# Mutational analysis of an antibody Fv designed against a MIP18 family-like protein

The target is a MIP18 family-like domain-containing protein from *Lacticaseibacillus*.

Target sequence: MQLADYHATTENIDATTDAALTDALVQAVDPELMVDMLNLGLVYHVRRTDNGDYEVQMLLTQIGCPLTDYLDKMVQHAIALVAPDAQVRVQFRLTPAWTMDRMSRVARMTLGV

Starting Fv, numbered sequentially along each chain: VH: QVQLVQSGAEVKKPGASVKVSCKASGYTFTRHGINWVRQATGQGLEWMGWIIPGLGLTGYAQKFQGRVTMTRNTSISTAYMELSSLRSEDTAVYYCARPGVKKIPGAFHYWGQGTTVTVSS VL: QSVLTQPPSVSAAPGQKVTISCSGSSSNIGGGYVSWYQQLPGTAPKLLIYDANKRPSGIPDRFSGSKSGTSATLGITGLQTGDEADYYCGTWNEDKDIRLVFGGGTKLTVL

Predicted complex (target, then binder):
């Protein structure tokens, strides 16, 4: 599985790293939602910088979302499993708008939608 | 005991908006999608969309895209459906519903009592 | 025009059996989950069958469901006058514009 299978785009990430990041992010399940952010379609873009650091763009569904701190920490933790020395910057954005076709079937069944 | 209790009947003029509430109890509100389904008098059921209350994520039927807004207030376990630019054909009973424990898509075990919205012409 | 086609009405005598059909396509019934609902006058729909053939707790086994290809069937045996109601099938639709679709409904009359 690669990040593109979850509707994320990538920049400067080789296939081996992509697969490792995908696996780490899928396993980062929010215990209250029981669903990871990749299956929810919240990860929009993942970029590896020339320094070997990471920039992650996440879709927000509303301004002031109470889960942004949780999502930030989950992304930080997941990337640390793959690249423990990398700095990770998470950016939350409202555009493009999140749409339900970004959700996987697994996420829809888990949340009953 | 899961319960969905909806707001009372509404009478609106064409062009107005209506906001129907659905108060949930007996379960973890943030974990379960709330669907909205309407039924015009003597007509069948029509799915309008859903909201995932924990995240505020919504999915709308294309027919209602641009006119419907689904929101929630997690502190009072209440979901809302707002329909704008009302027309006489929007006269219907509006239901909130959610799946049972198995969470099979489209298998709504729990229903609110319904909210009658009348758009007078 | 409903994506799922049901007969507008069916009737049978008390104690008899009736079936109600729901015809769809490979993108809904053929590839997905099927539910059946009973709606008594003035009430919210009640789930009778989910996942084509499973009954929620409290639904008697005289209600049954099946699916074959792009069609689903609700069976009701031992008909009672209290079974007079409207019956709806519902399923996922793979069309991204409508995720959940219902049939047009079938009025059951018990004579």
């Amino acid at each position: 599985m690669q990040l593109a299978d979850y509707h994320a785009t990538t920049e400067n990430i080789d296939a081996t790293t992509d697969a490792a990041l995908t696996d780490a992010l899928v396993q980062a399940v929010d215990p209250e939602l029981m669903v990871d952010m990749l299956n929810l379609g919240l990860v929009y873009h993942v970029r590896r910088t020339d320094n070997g650091d990471y920039e992650v763009q996440m879709l927000l569904t509303q301004i002031g979302c109470p889960l942004t701190d949780y999502l930030d920490k989950m992304v930080q933790h997941a990337i640390a499993l793959v690249a423990p020395d990398a700095q990770v910057r998470v950016q939350f954005r409202l555009t493009p708008a999140w749409t339900m076709d970004r959700m996987s079937r697994v996420a829809r069944m888990t949340l009953g939608v | 005991q899961v319960q969905l209790v909806q707001s009372g009947a509404e009478v609106k003029k064409p062009g107005a908006s209506v906001k129907v509430s659905c108060k949930a109890s007996g379960y973890t509100f943030t974990r379960h999608g709330i669907n909205w389904v309407r039924q015009a008098t003597g007509q069948g059921l029509e799915w309008m969309g859903w909201i995932i209350p924990g995240l505020g994520l919504t999915g709308y039927a294309q027919k209602f895209q641009g006119r419907v807004t689904m929101t929630r207030n997690t502190s009072i376990s209440t979901a809302y459906m707002e329909l704008s630019s009302l027309r006489s054909e929007d006269t219907a009973v509006y239901y909130c519903a959610r799946p049972g424990v198995k969470k099979i898509p489209g298998a709504f075990h729990y229903w609110g009592q319904g909210t009658t919205v009348t758009v007078s012409s | 025009q409903s994506v799922l086609t049901q007969p507008p009405s069916v009737s049978a005598a008390p104690g008899q059996k009736v079936t109600i059909s729901c015809s769809g396509s490979s993108s809904n019934i053929g590839g997905g989950y099927v539910s059946w609902y009973q709606q008594l006058p003035g009430t919210a729909p009640k789930l009778l069958i989910y996942d084509a053939n499973k009954r929620p707790s409290g639904i008697p086994d005289r209600f049954s469901g099946s699916k074959s290809g792009t069609s689903a069937t609700l069976g009701i045996t031992g008909l009672q006058t209290g079974d007079e109601a409207d019956y709806y099938c519902g399923t996922w639709n793979e069309d991204k514009d409508i995720r959940l679709v219902f049939g047009g409904g079938t009025k059951l009359t018990v004579l």

All structures and binding effects described here come from computed models of the complex, not from measurements.

## 1. VH position 57

Mutating VH leucine 57 to tryptophan is predicted to diminish binding severely. In the starting design, this CDR-H2 leucine rests against target Thr61 and Trp98. With tryptophan, the complex cannot be modelled reliably, perhaps because the indole is too large for the site. The starting design remains the incumbent.

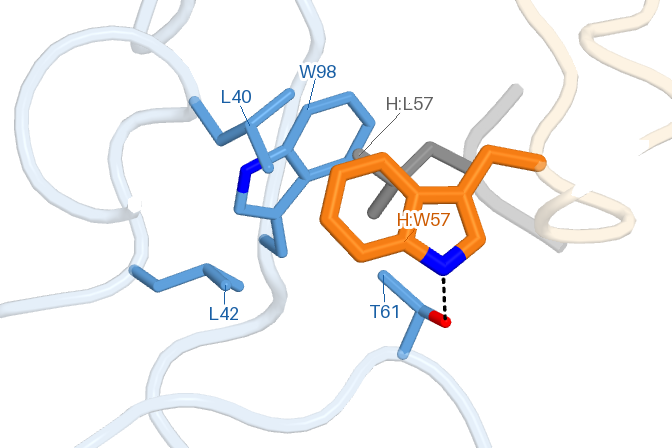
VH leucine 57 (gray) to tryptophan (orange), with target Leu40, Leu42, Thr61 and Trp98 in blue. The close-ups each come from a single predicted structure, whose polar contacts are dashed; the discussion ignores those that don't recur across predictions.

## 2. VH position 32

Changing VH histidine 32 to leucine is expected to enhance affinity. The CDR-H1 histidine only grazes target Leu111, whereas leucine packs against it, probably offering a better hydrophobic match. This variant becomes the incumbent.

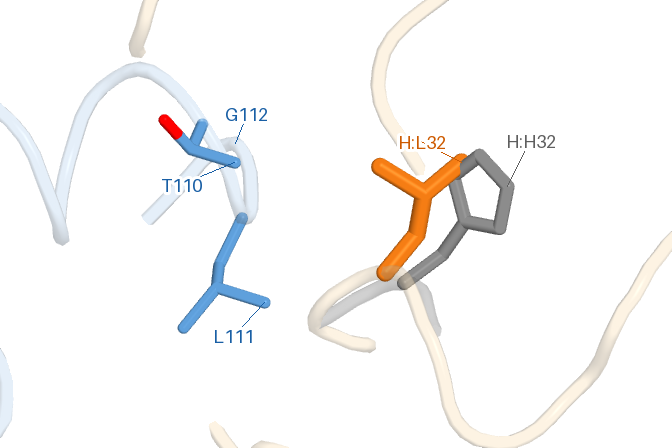
VH histidine 32 to leucine, beside target Thr110, Leu111 and Gly112.

## 3. VH position 54 and VL position 32

A variant combining VH glycine 54 to arginine with VL glycine 32 to aspartate is predicted to bind more tightly. Where VH Gly54 scarcely reaches target Leu33 and Leu67, arginine lies against both and forms salt bridges with target Asp30 and Glu32. VH Thr30 also gains a hydrogen bond to that glutamate, while VH Arg31 loses one to the target backbone.

VL position 32 makes no consistent contact before or after, so the arginine is the likelier contributor, although this variant cannot separate them. Both mutations are carried forward.

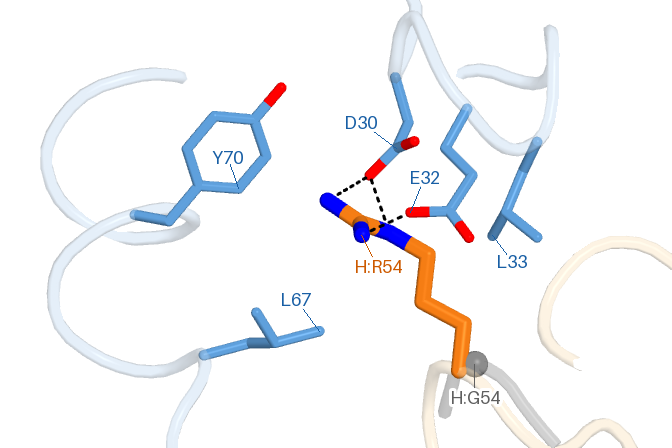
VH glycine 54 to arginine, with target Asp30, Glu32, Leu33 and Leu67.

## 4. VH position 31

The mutation of VH arginine 31 to lysine is predicted to be harmless but brings no gain. Both side chains lie against target Glu32, suggesting that one long, basic residue can stand in for the other. The incumbent keeps arginine.

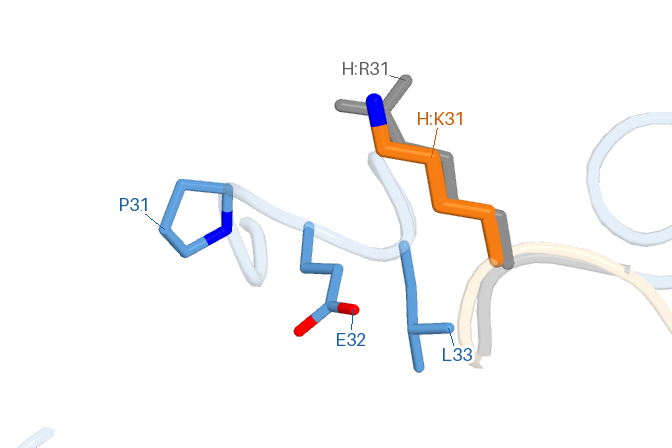
VH arginine 31 to lysine, near target Pro31, Glu32 and Leu33.

## 5. VH positions 32 and 57

Together, VH leucine 32 to asparagine and VH leucine 57 to proline are expected to reduce affinity sharply. Asparagine gives up the packing against target Leu111, and proline keeps target Thr61 and Trp98 but loses Leu42. The backbone hydrogen bond between VH Gly33 and target Leu111 also disappears. Lost hydrophobic contact and altered loop geometry may both contribute, and neither mutation is kept.

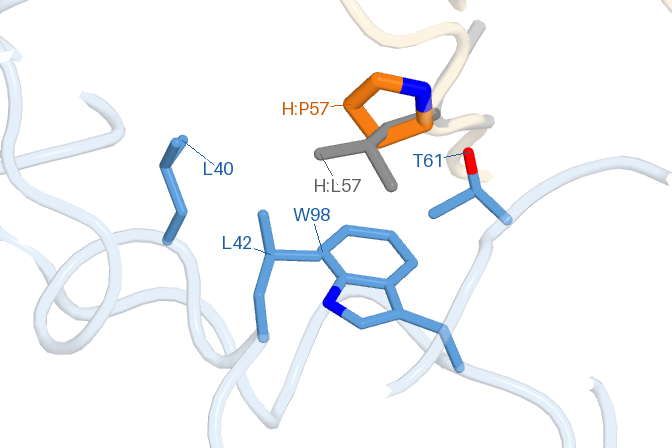
VH leucine 57 to proline, with target Leu40, Leu42, Thr61 and Trp98.

## 6. VH position 99

Mutating VH proline 99 to alanine is predicted to boost binding. Either residue sits against target Gly112, so the contacts do not explain the gain. Removing the proline ring may let the base of CDR-H3 settle more comfortably. Alanine joins the incumbent.

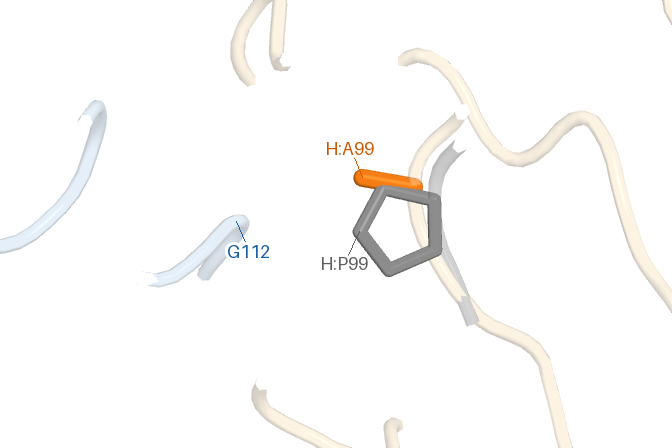
VH proline 99 to alanine, next to target Gly112.

## 7. VH positions 31 and 54

With VH arginine 31 to leucine and VH arginine 54 to asparagine, the Fv is predicted to bind more weakly. VH Leu31 preserves the contact with target Glu32. VH Asn54, however, retains only target Leu33, losing Leu67 and both salt bridges. That loss is a plausible cause, though the mutations are not tested separately. The incumbent stands.

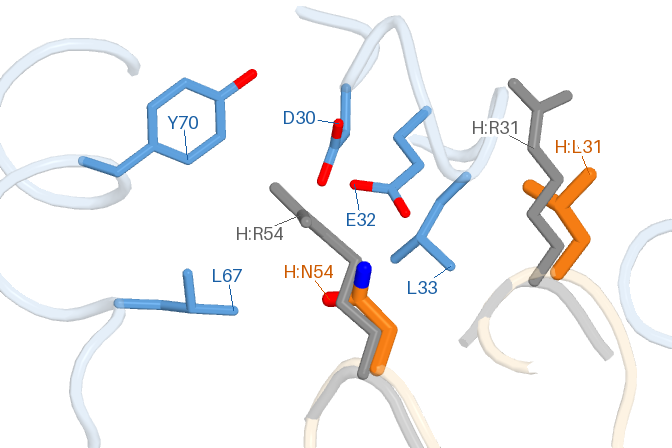
VH arginine 54 to asparagine and arginine 31 to leucine, with target Asp30, Glu32, Leu33 and Leu67.

## 8. VL position 31

Changing VL glycine 31 to leucine is expected to leave affinity about the same. This CDR-L1 position merely brushes target Arg105 in either form, so the added hydrophobic group apparently finds no partner. Glycine is retained.

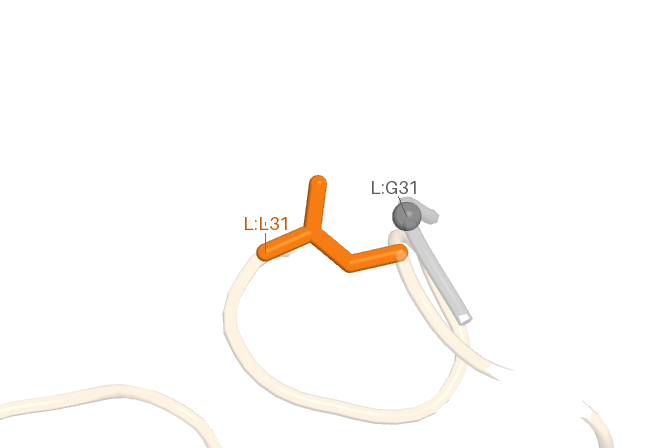
VL glycine 31 to leucine, with no target residue close enough to draw.

## 9. VH position 101

Little change in binding is predicted for VH valine 101 to glutamate. Neither residue engages the target consistently from this CDR-H3 position, which probably explains why the charge is tolerated. The mutation is not adopted.

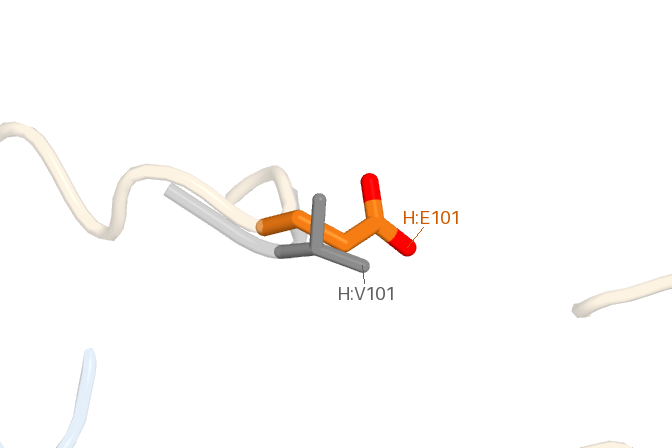
VH valine 101 to glutamate, with no target residue near enough to show.

## 10. VH position 32 and VL position 92

Reverting VH leucine 32 to histidine while mutating VL tryptophan 92 to tyrosine is predicted to be harmful. Histidine again makes only marginal contact with target Leu111. In CDR-L3, tyrosine still meets target Val113 but trades packing against Arg108 for a hydrogen bond. The decline agrees with the preference for leucine in variant 2, although tyrosine may contribute. Neither is carried forward.

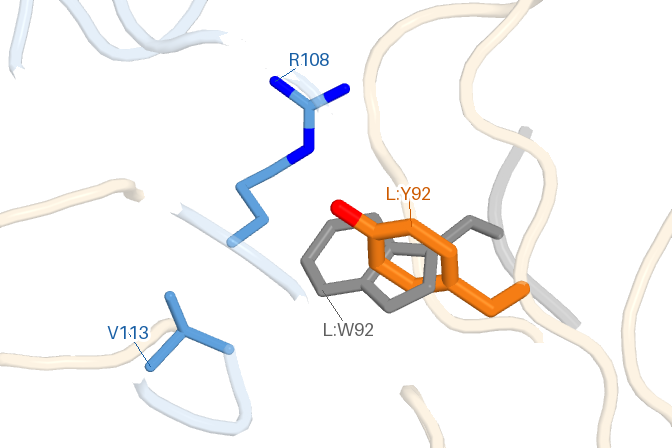
VL tryptophan 92 to tyrosine, with target Arg108 and Val113.

## 11. VL position 99

The mutation of VL arginine 99 to glycine is predicted to be neutral. Neither the incumbent's arginine nor the glycine holds a persistent target contact. Elsewhere, salt bridges from VL Asp32 to target Arg105 and from VL Glu94 to target Arg108 disappear, suggesting that they add little. The incumbent is unchanged.

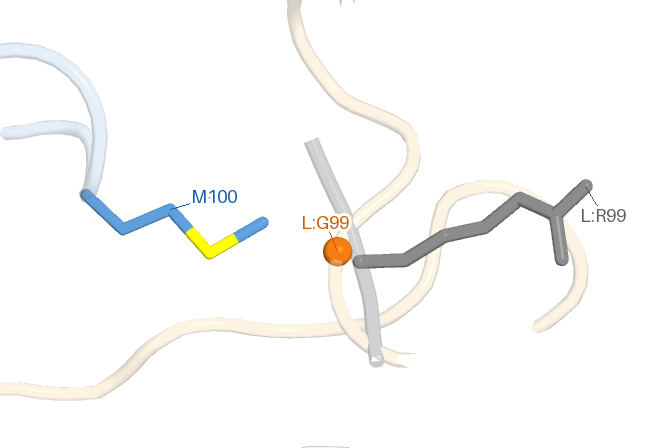
VL arginine 99 to glycine, near target Met100.

## 12. VH position 54

Mutating VH arginine 54 to glutamate is expected to reduce affinity. Glutamate still packs against target Leu33 and Leu67, but it loses both salt bridges and places a negative charge near target Asp30. Because the leucine contacts survive, this single mutation points to charge complementarity as the arginine's advantage, consistent with variants 3 and 7. Arginine stays.

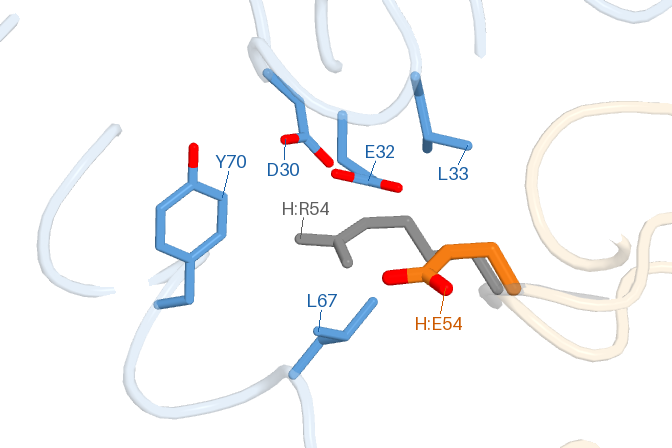
VH arginine 54 to glutamate, among target Asp30, Glu32, Leu33 and Leu67.

## 13. VH positions 56 and 103

Pairing VH glycine 56 to lysine with VH lysine 103 to phenylalanine leaves predicted binding essentially unchanged. VH position 56 goes from grazing target Thr61 to hydrogen-bonding with it through the backbone, and phenylalanine makes fuller contact with target Met109. However, VH Leu55 and Leu57 lose their packing against target Leu33 and Thr61, respectively. Gains and losses may cancel, and the incumbent is retained.

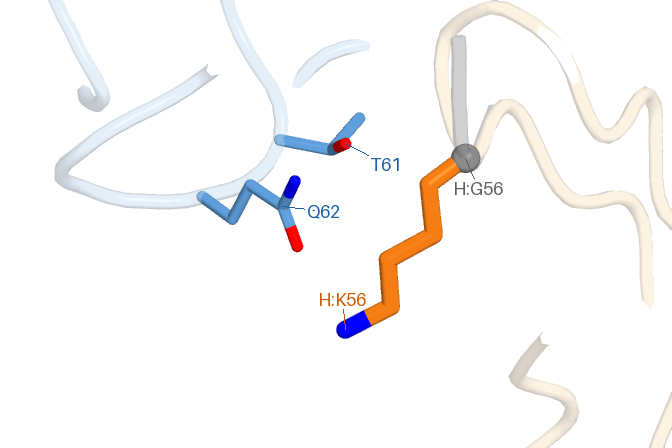
VH glycine 56 to lysine, beside target Thr61 and Gln62.

## 14. VH position 104 and VL position 98

The combination of VH isoleucine 104 to threonine and VL isoleucine 98 to threonine is predicted to be helpful. VH position 104 has no lasting target contact in either form, and VL Thr98 gives up the isoleucine's packing against target Met100 and Asp101, so direct contacts do not explain the result.

The benefit may be indirect. VH Arg31 and Asn35 gain hydrogen bonds to the backbone of target Thr110 and Gly112, respectively, and VH Lys103 settles against target Met109, although some other contacts lapse. Both threonines enter the incumbent, with their separate contributions unknown.

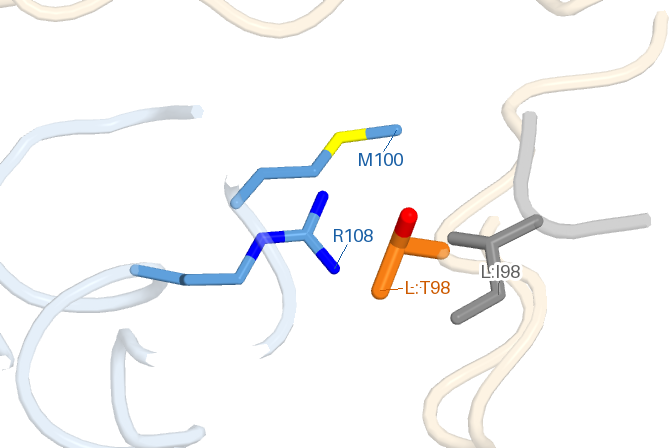
VL isoleucine 98 to threonine near target Met100 and Arg108, with the previous binder superposed on the new pose.

## 15. VH position 57

Changing VH leucine 57 to aspartate is predicted to diminish binding greatly. Like proline, aspartate contacts target Thr61 and Trp98 but not Leu42. It probably also pays a desolvation penalty for placing a carboxylate on this largely nonpolar surface. Leucine is kept.

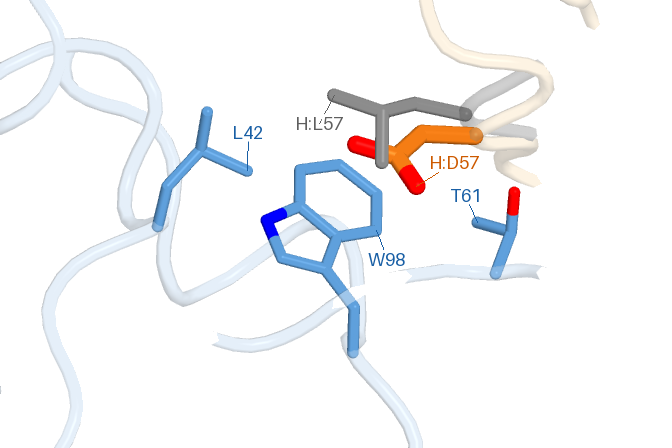
VH leucine 57 to aspartate, with target Leu42, Thr61 and Trp98.

## 16. VH positions 31 and 56

A variant carrying VH arginine 31 to lysine and VH glycine 56 to proline is predicted to bind about as tightly as the incumbent. The arginine now contacts target Leu33, Met34 and the Thr110 backbone, whereas lysine lies against target Glu32. Proline adds a backbone hydrogen bond to target Thr61 and packing against Gln62, possibly offsetting those losses. Neither mutation is adopted.

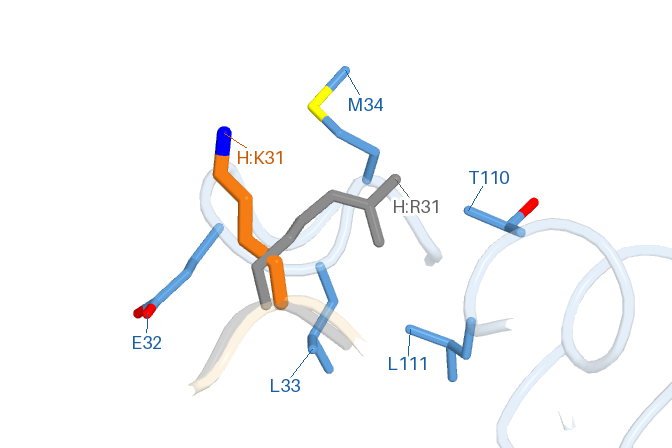
VH arginine 31 to lysine, with target Glu32, Leu33, Met34 and Thr110.

## The final design and the target's preferences

Variant 14 is the best overall and is predicted to bind far more tightly than the starting Fv. It carries VH Leu32, Arg54, Ala99 and Thr104, together with VL Asp32 and Thr98.

Final sequence: VH: QVQLVQSGAEVKKPGASVKVSCKASGYTFTRLGINWVRQATGQGLEWMGWIIPRLGLTGYAQKFQGRVTMTRNTSISTAYMELSSLRSEDTAVYYCARAGVKKTPGAFHYWGQGTTVTVSS VL: QSVLTQPPSVSAAPGQKVTISCSGSSSNIGGDYVSWYQQLPGTAPKLLIYDANKRPSGIPDRFSGSKSGTSATLGITGLQTGDEADYYCGTWNEDKDTRLVFGGGTKLTVL

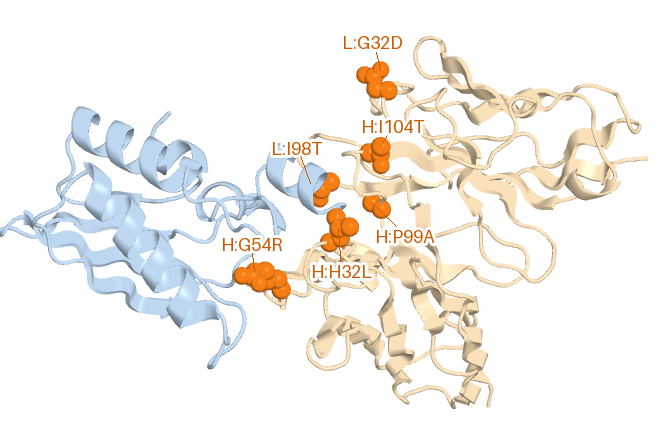
The final complex, with the target pale blue, the binder pale orange and side chains that differ from the start as orange spheres.

The predictions favor an interface carried mainly by CDR-H1 and CDR-H2. They prefer leucine at VH 57 against target Leu42, Thr61 and Trp98, leucine at VH 32 against target Leu111, and a long, positive arginine at VH 54 beside target Asp30 and Glu32. Alanine is preferred to proline at VH 99, and the two threonines are favored as a pair. Although never varied, VH Trp50 and Ile52 cover a hydrophobic patch around target Met103 and Val113, while VH Gly33 and Asn35 hydrogen-bond to the adjacent target backbone.

The models argue against bulky or acidic residues, and probably proline, at VH 57. They also disfavor polar residues at VH 32 and acidic, and probably short neutral, residues at VH 54. The mutations tried at VH 101, VL 31 and VL 99, which scarcely engage the target, are tolerated but offer no predicted gain.